# Substitutions in a minibinder against amidophosphoribosyltransferase

A tryptophan stands on a loop of the target, amidophosphoribosyltransferase from Veillonellaceae, at a site it shares with an arginine-rich helix and a threonine-rich turn. The binder is a helical miniprotein of 94 residues. All structures and binding effects described here are computed, and none is measured.

Target sequence: MTMLYPSLCPGCGSSLLWGETWCNACRRQWGMGRRIQRTSAIPHVDSVYCVASYRGPVGRGLRRLKYRRHLGNQKAWQELLDSFPFIDRLCVYSFVMPIPLVWQRQAERGFNQSEWLFRPWAKRQGICWLDGLQRIRKTQEQYGLKRKARQENLKSAFAMKGSFTKAIYGKKIILVDDIYTTGATMEACASVLKKHGASTVTGLVVASNAP

Starting binder: MSLTKEEYNKIFDQFEKNFIELVKPYLSEEDAKEKFNELTNADDLDEQLEILEKYFKERFGFTDDEVDELIFQYEQLVEIFLLAILQALRAKEQ

Folding the sequences together gives this model.
């Protein structure tokens, strides 16, 4: 026995038995991976998949990862991602691309939970990882979160990094994120990718409650 | 290719209404409007999250898990607002 400290369940924080990654109670509450119902509200996103249900322990674990940096059990998250049942639909895609963090600040630079979750997964699936999008800092103030925002200049909050614009032409892209709700951020990113000639943009997220 | 002030304000008013509903168990409508104004006048979204965490922990004794759920729900309201802006802009292009 080489273990000095037991692993903790990402969902509930309980100490795990030897060899476990999630406690059985939380594992039973993962839910099934599925395709999310298409909506006309996000027309540049061709399809969206989630690996798990946001309700219960997966959502709680994702919030702890995102807001509290609880990084101690990456293997458990990789096991969850490997349970995704539709990899055969996605393995033909050219790139896995993270949605940039909306909340990222200079002081928190260097950590993107979507990269931490999905980059190892992309490697195991043999799909190229491409961090090809950036959030435009100047457009944060123009993003319209203030009542007195300038209405005449509501532009996209995202842009292609210049070095990658030709690389995505005609390509099928998987946009990845931790959680899907309405798809507004995903749609904004997909619109940019389609503007630069991407042929297909599919979302893949760890969790959602969307039907 | 821009929204009028009236179009924008209508969407922004709905964002405020959604926030009032989110915090309704804890704040009166008047207090919710005041907090919403503070949040939307912050310099960026990270500052908004700090305001929420501090206020709800200090005022109502929220745990980390409770405040993180609240913050996630607020982020969801921001996303709903942004989608409404994008849809309105798209409608004007047609």
């Amino acid at each position: 026995m080489t273990m000095l400290y037991p692993s903790l369940c990402p969902g509930c924080g309980s100490s795990l038995l030897w060899g476990e990654t999630w406690c059985n109670a939380c594992r039973r509450q993962w839910g099934m991976g599925r395709r999310i119902q298409r909506t006309s509200a996000i027309p540049h996103v061709d399809s969206v998949y989630c690996v798990a249900s946001y309700r219960g322990p997966v959502g709680r674990g994702l919030r702890r990862l995102k807001y509290r940096r609880h990084l101690g059990n990456q293997k458990a998250w990789q096991e969850l991602l490997d349970s995704f049942p539709f990899i055969d639909r996605l393995c033909v895609y050219s790139f896995v691309m993270p949605i940039p963090l909306v909340w990222q600040r200079q002081a928190e630079r260097g950590f993107n939970q979507s990269e931490w979750l999905f980059r190892p997964w992309a490697k195991r699936q043999g799909i190229c990882w491409l961090d090809g999008l950036q959030r435009i800092r100047k457009t944060q103030e123009q993003y319209g979160l203030k009542r007195k925002a300038r209405q005449e200049n509501l532009k996209s909050a995202f842009a292609m990094k210049g070095s990658f614009t030709k690389a995505i032409y005609g390509k099928k892209i998987i946009l990845v994120d931790d959680i899907y709700t309405t798809g507004a951020t995903m749609e904004a990113c997909a619109s940019v990718l389609k503007k630069h000639g991407a042929s297909t943009v599919t979302g893949l997220v760890v969790a959602s409650n969307a039907p | 290719m821009s929204l009028t002030k009236e179009e924008y304000n209508k969407i922004f008013d709905q964002f405020e209404k959604n926030f009032i509903e989110l915090v309704k168990p804890y704040l009166s409508e008047e207090d919710a409007k005041e907090k919403f104004n503070e949040l939307t006048n912050a310099d960026d979204l990270d500052e908004q999250l700090e305001i929420l965490e501090k206020y709800f922990k200090e005022r109502f004794g929220f745990t980390d898990d409770e405040v993180d759920e609240l913050i996630f729900q607020y982020e969801q309201l921001v996303e709903i607002f942004l989608l409404a802006i994008l849809q309105a802009l798209r409608a004007k292009e047609q």

## 1. Glu16→Lys

The predicted outcome of Glu16→Lys for engagement of the target is no change. The helix 1 glutamate only grazes target Arg147, and lysine finds no lasting partner. Elsewhere, binder Asp43 gains a salt bridge to target Lys146 while other contacts lapse. The substitution is not kept.

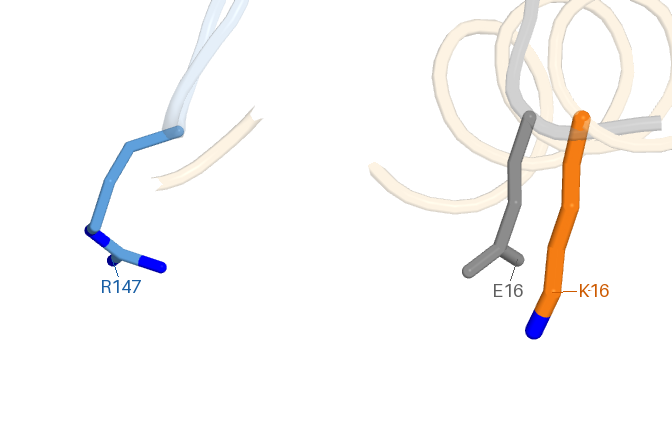
Glu16→Lys near target Arg147, with the old side chain in gray, the new one in orange and the target's residues in blue. Here and below, any dashes link polar atoms that lie close in one sampled model; the text follows the consensus of the predictions, so the two can differ.

## 2. Ser2→Asn

After Ser2→Asn, the binder is expected to hold the target about as tightly as the starting design does. This loop position trades contact with target Glu152 for neighboring Gln151, apparently an even exchange. Ser2 stays.

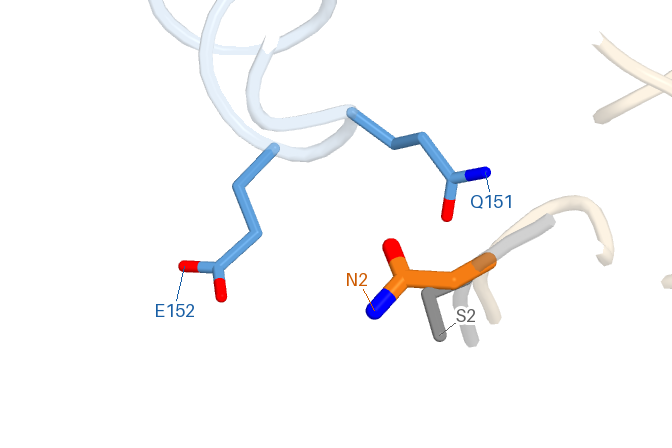
Ser2→Asn with target Gln151 and Glu152.

## 3. Glu69→Thr

The Glu69→Thr substitution is neutral for predicted affinity. The short, uncharged threonine gives up a salt bridge from helix 4 to target Arg63, suggesting that this ion pair adds little. Glu69 stays.

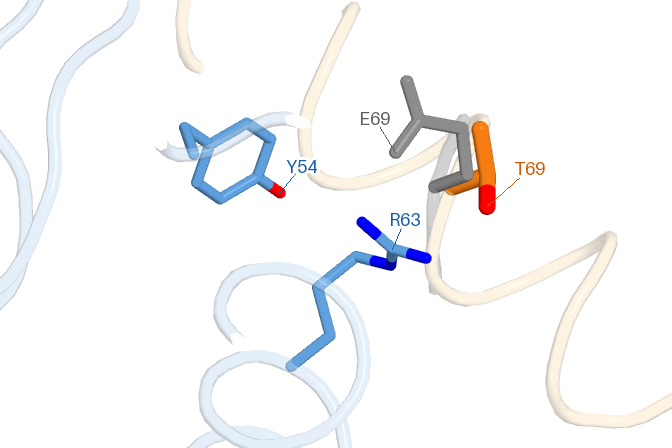
Glu69→Thr with target Tyr54 and Arg63.

## 4. Leu45→Gln

If Leu45→Gln is introduced, binding is predicted to improve. The helix 3 leucine rests against target Trp103 and Leu145, whereas glutamine only brushes target Val102. Farther away, binder Arg90 gains a hydrogen bond to the backbone of target Ala41, but neutral variants 2 and 3 have that bond too. The contacts do not explain the gain. This becomes the best design so far.

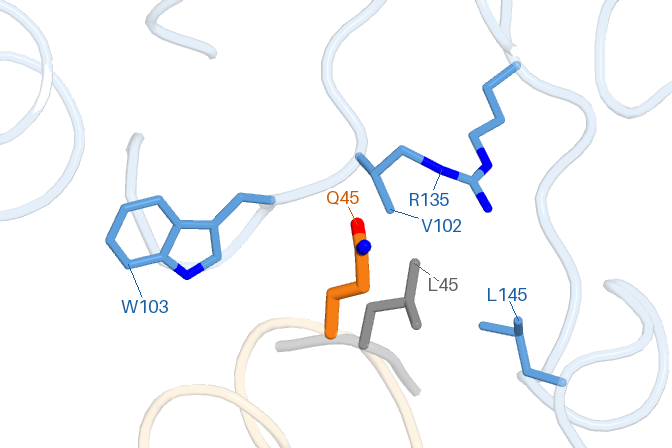
Leu45→Gln with target Val102, Trp103 and Leu145.

## 5. Asp13→Ser and Val67→Leu

The computed outcome of Asp13→Ser with Val67→Leu is a loss of binding. Serine drops the salt bridge from helix 1 to target Arg147, while either residue at binder position 67 scarcely reaches target Arg68. Binder Tyr8 also leaves target Arg147, and binder Asp46 loses its hydrogen bond to the backbone of target Arg105. Neither substitution can be blamed alone, and both are dropped.

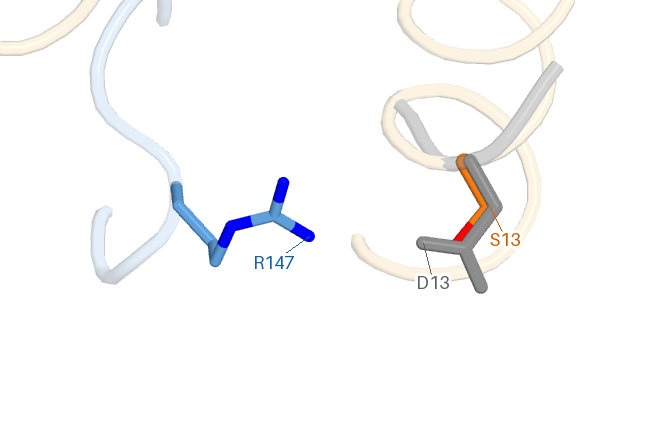
Asp13→Ser with target Arg147.

## 6. Asp43→Glu

After Asp43→Glu, the modelled binder holds on about as tightly as the best design so far. This loop residue skims target Gln140 either way, and the longer acid finds no firm partner. Asp43 stays.

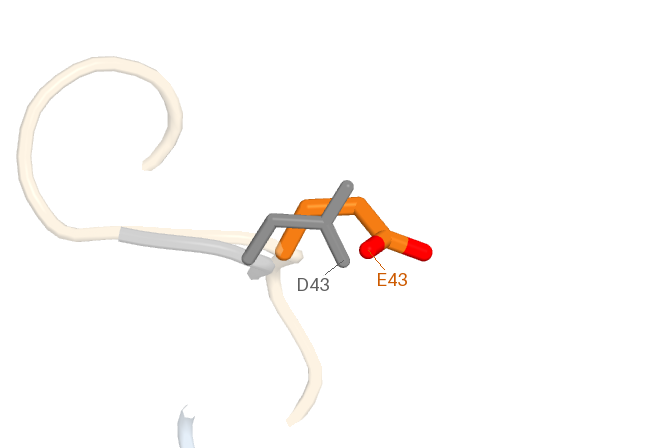
Asp43→Glu, with no target residue near enough to draw.

## 7. Arg90→Tyr

The Arg90→Tyr substitution greatly enhances predicted affinity. Near the end of helix 4, arginine lies against target Pro43, forms a salt bridge with target Glu187 and bonds to the backbone of target Ala41. Tyrosine keeps the proline contact, hydrogen-bonds to the same glutamate, and rests against both it and target Lys155. Binder Leu86 also settles onto that glutamate.

A rigid ring tipped with a hydroxyl probably covers this partly nonpolar patch better than a flexible, charged chain. Tyr90 is carried forward alongside Gln45.

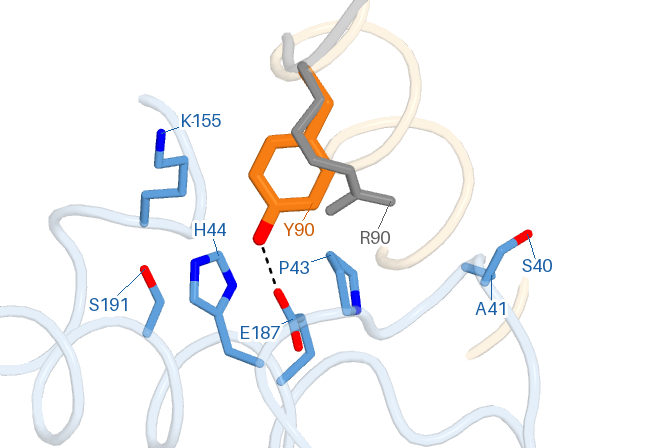
Arg90→Tyr with target Ala41, Pro43, Lys155 and Glu187.

## 8. Glu47→Asp

If Glu47→Asp is introduced, binding is expected to stay about the same. Neither acid at this helix 3 position keeps contact with the target, so length seems unimportant. Glu47 stays.

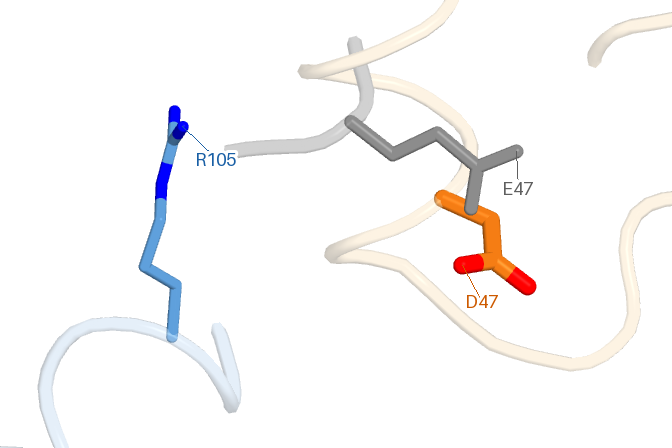
Glu47→Asp with target Arg105.

## 9. Gln87→Val

Gln87→Val brings no real change in computed engagement of the target. Both side chains lean on target Ala41 from helix 4, a small contact that either can apparently supply. Gln87 stays.

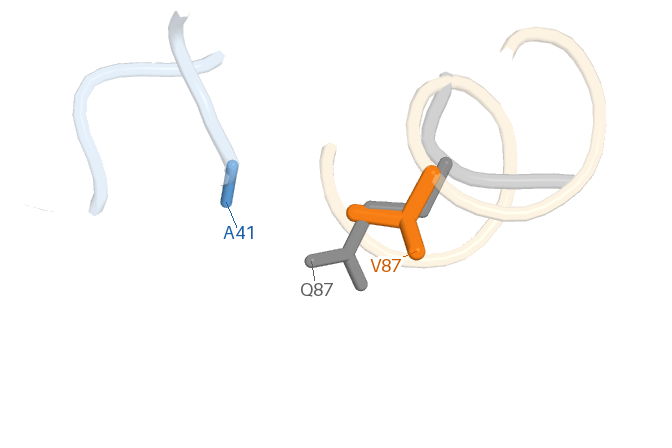
Gln87→Val with target Ala41.

## 10. Ile71→Met and Gln76→Arg

After Ile71→Met and Gln76→Arg, the binder is predicted to hold on more tightly than the best design so far. Both helix 4 positions keep their partners, target Tyr67 and Thr181 respectively, and binder Glu69 gains a hydrogen bond to target Tyr54. Flexible methionine may fit the aromatic ring better than branched isoleucine, but its effect cannot be separated from the arginine's. Both are carried forward.

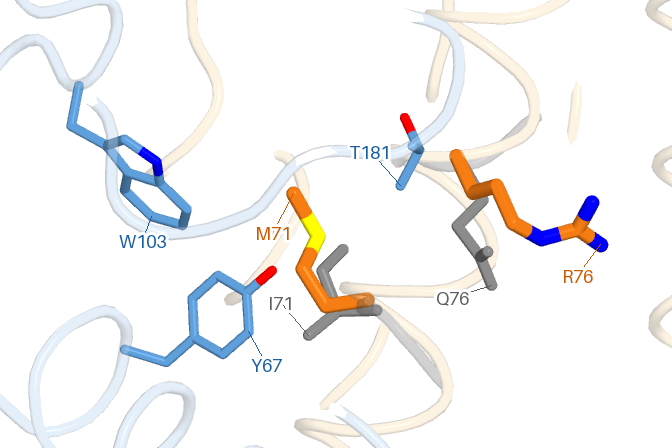
Ile71→Met and Gln76→Arg with target Tyr67, Trp103 and Thr181.

## 11. Asp68→Asn and Arg76→Glu

Together, Asp68→Asn and Arg76→Glu sharply reduce predicted affinity. Binder Asp68 nestles among target Arg63, Tyr67 and Arg68, forming a salt bridge with the last. Asparagine instead hydrogen-bonds to target Arg63 and the backbone of target Gly56, while binder Glu76 still meets target Thr181.

The binder shifts on the site, and its Glu16 and Glu53 lose salt bridges to target Arg147 and Arg68. Removing an acid from this basic patch is a plausible cause, though the charge reversal at position 76 may also matter. Neither is kept.

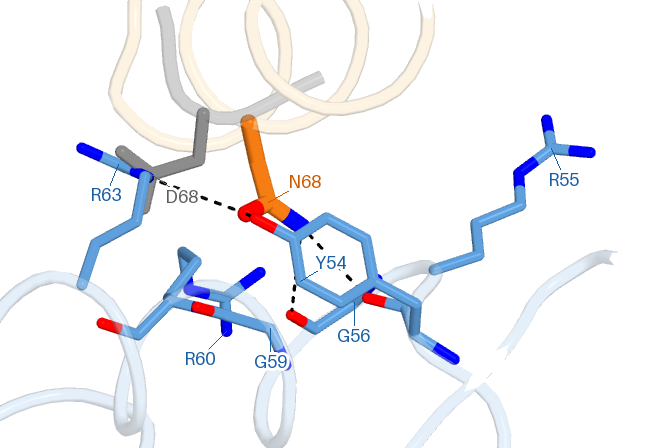
Asp68→Asn with target Gly56, Arg60 and Arg63, the old binder laid onto the new pose.

## 12. Asp13→Phe

With Asp13→Phe, computed binding stays about the same. The salt bridge to target Arg147 disappears and the ring finds no steady partner. Binder Tyr8 also loses its hydrogen bonds to the backbone of target Gly144 and Lys146. The bridge therefore looks dispensable, and its loss alone is unlikely to explain variant 5. Asp13 stays.

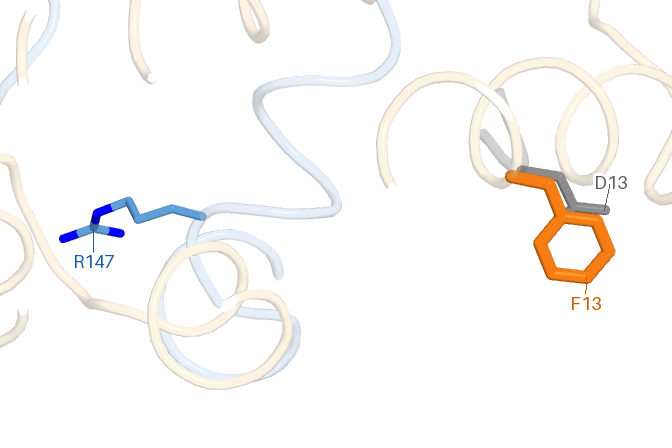
Asp13→Phe with target Arg147.

## 13. Glu75→Asp

The predicted outcome of Glu75→Asp is a large loss of binding. From the middle of helix 4, glutamate forms a salt bridge with target Lys66 and a hydrogen bond with target Tyr67. Aspartate has the same charge but is a methylene shorter, so it may fail to reach them. The variant cannot be placed reliably on the target, leaving its contacts unknown. Glu75 stays.

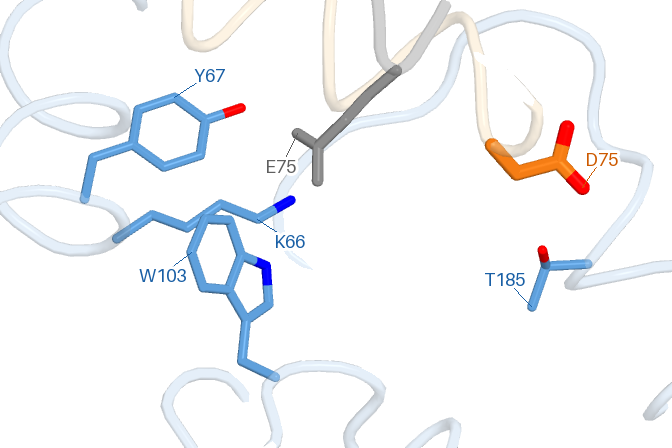
Glu75→Asp with target Lys66 and Tyr67, the variant laid onto the earlier design's pose.

## 14. Asp46→Glu

After Asp46→Glu, the expected hold on the target roughly matches that of the best design so far. The helix 3 acid moves its salt bridge from target Arg69 to target Arg109, which seems to serve equally well. Asp46 stays.

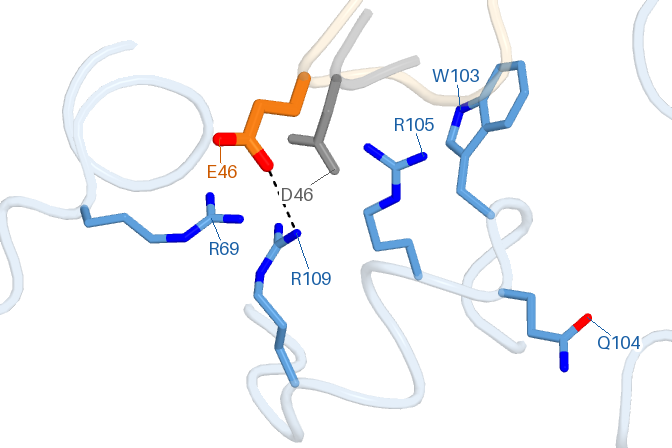
Asp46→Glu with target Arg69, Trp103 and Arg109.

## 15. Glu50→Arg

The Glu50→Arg substitution is neutral for modelled affinity. Neither side chain steadily engages the target from helix 3, which probably explains why reversing the charge is tolerated. Glu50 stays.

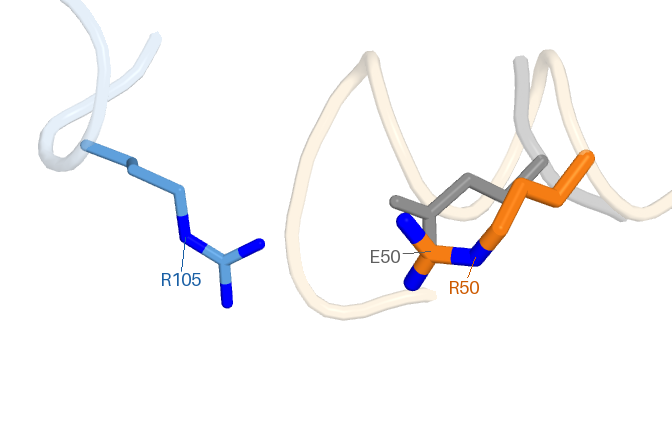
Glu50→Arg with target Arg105.

## 16. Thr40→Tyr

If Thr40→Tyr is introduced, binding is predicted to weaken. The helix 2 threonine hardly meets the target, whereas tyrosine presses against target Lys146, Arg147 and Arg150. Binder Tyr8 loses its hydrogen bonds to that loop, and binder Phe12 leaves target Leu145. The same losses are tolerated in variant 12, so they do not explain the decline by themselves. Thr40 stays.

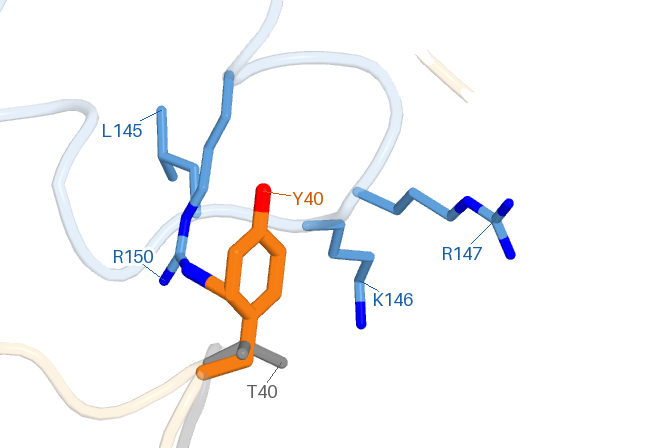
Thr40→Tyr with target Leu145, Lys146, Arg147 and Arg150.

## 17. Tyr8→Leu and Phe72→Gln

The computed outcome of Tyr8→Leu with Phe72→Gln is essentially unchanged binding. Leucine lets go of the target loop around Gly144. On helix 4, glutamine keeps contact with target Tyr54 and exchanges packing against target Ile179 and Thr181 for a hydrogen bond to target Tyr67. Both rings may be dispensable, or the effects may cancel. Neither substitution is kept.

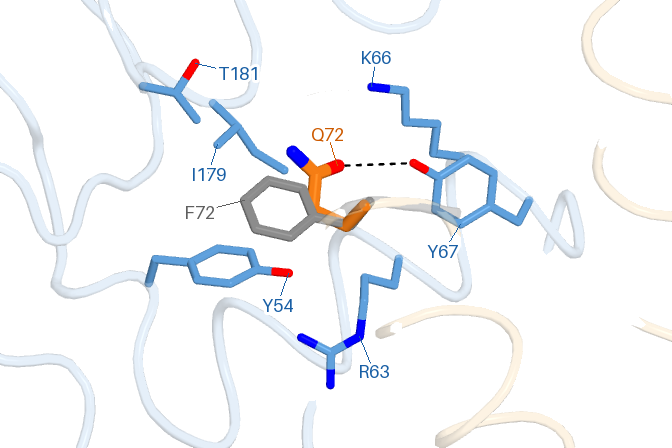
Phe72→Gln with target Tyr54, Tyr67, Ile179 and Thr181.

## 18. Glu50→Leu and Glu79→Tyr

After Glu50→Leu and Glu79→Tyr, the binder is predicted to hold on more loosely than the best design so far. Binder position 50 remains out of steady contact. Binder Glu79 hydrogen-bonds to target Thr182 and Thr185 and to the backbone of target Ala184 and Thr185, a helix start well suited to a carboxylate.

Tyrosine lies against this spot, but of those bonds only the binder's backbone link to target Thr182 remains. Since position 50 tolerates arginine, Tyr79 is the likelier cause, although it is not tested alone. Both are dropped.

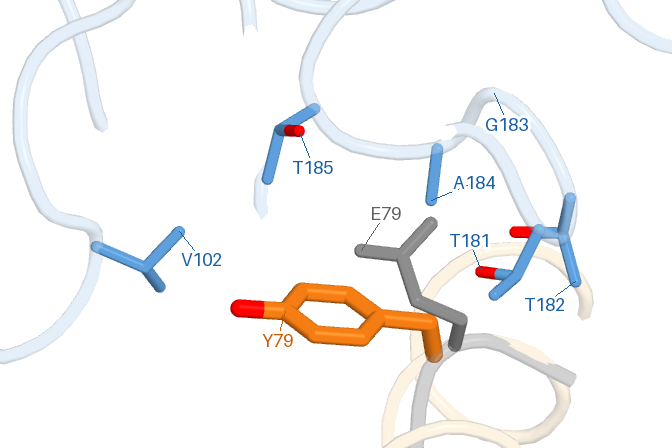
Glu79→Tyr with target Val102, Thr182, Ala184 and Thr185.

## The resulting design

The best design overall is variant 10, carrying Leu45→Gln, Ile71→Met, Gln76→Arg and Arg90→Tyr. Its predicted binding is far better than that of the starting design.

Final binder: MSLTKEEYNKIFDQFEKNFIELVKPYLSEEDAKEKFNELTNADDQDEQLEILEKYFKERFGFTDDEVDELMFQYERLVEIFLLAILQALYAKEQ

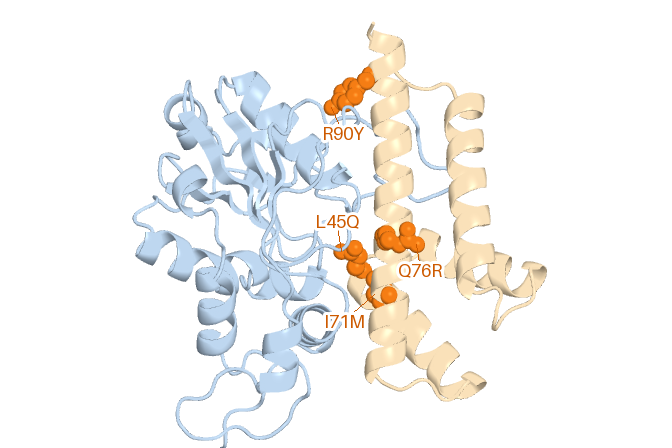
The final complex, with the target pale blue, the binder pale orange and the substituted side chains as orange spheres.

## What this target wants

The predictions favor an interface carried by binder helix 4. Position 75 calls for glutamate, long enough to reach target Lys66 and Tyr67, and position 90 does much better with tyrosine than arginine against target Pro43 and Glu187. Paired substitutions suggest keeping acids at 68, facing the target's arginines, and at 79, facing its threonine-rich turn. Met71 and Arg76 are favored together. On helix 3, glutamine is preferred to leucine at 45, for reasons that remain unclear.

The predictions argue against shortening binder Glu75 or placing tyrosine at 40, and less directly against removing the charge at 68 or 79. They are largely indifferent to the single substitutions at binder positions 2, 13, 16, 43, 46, 47, 50, 69 and 87, even where a salt bridge is lost.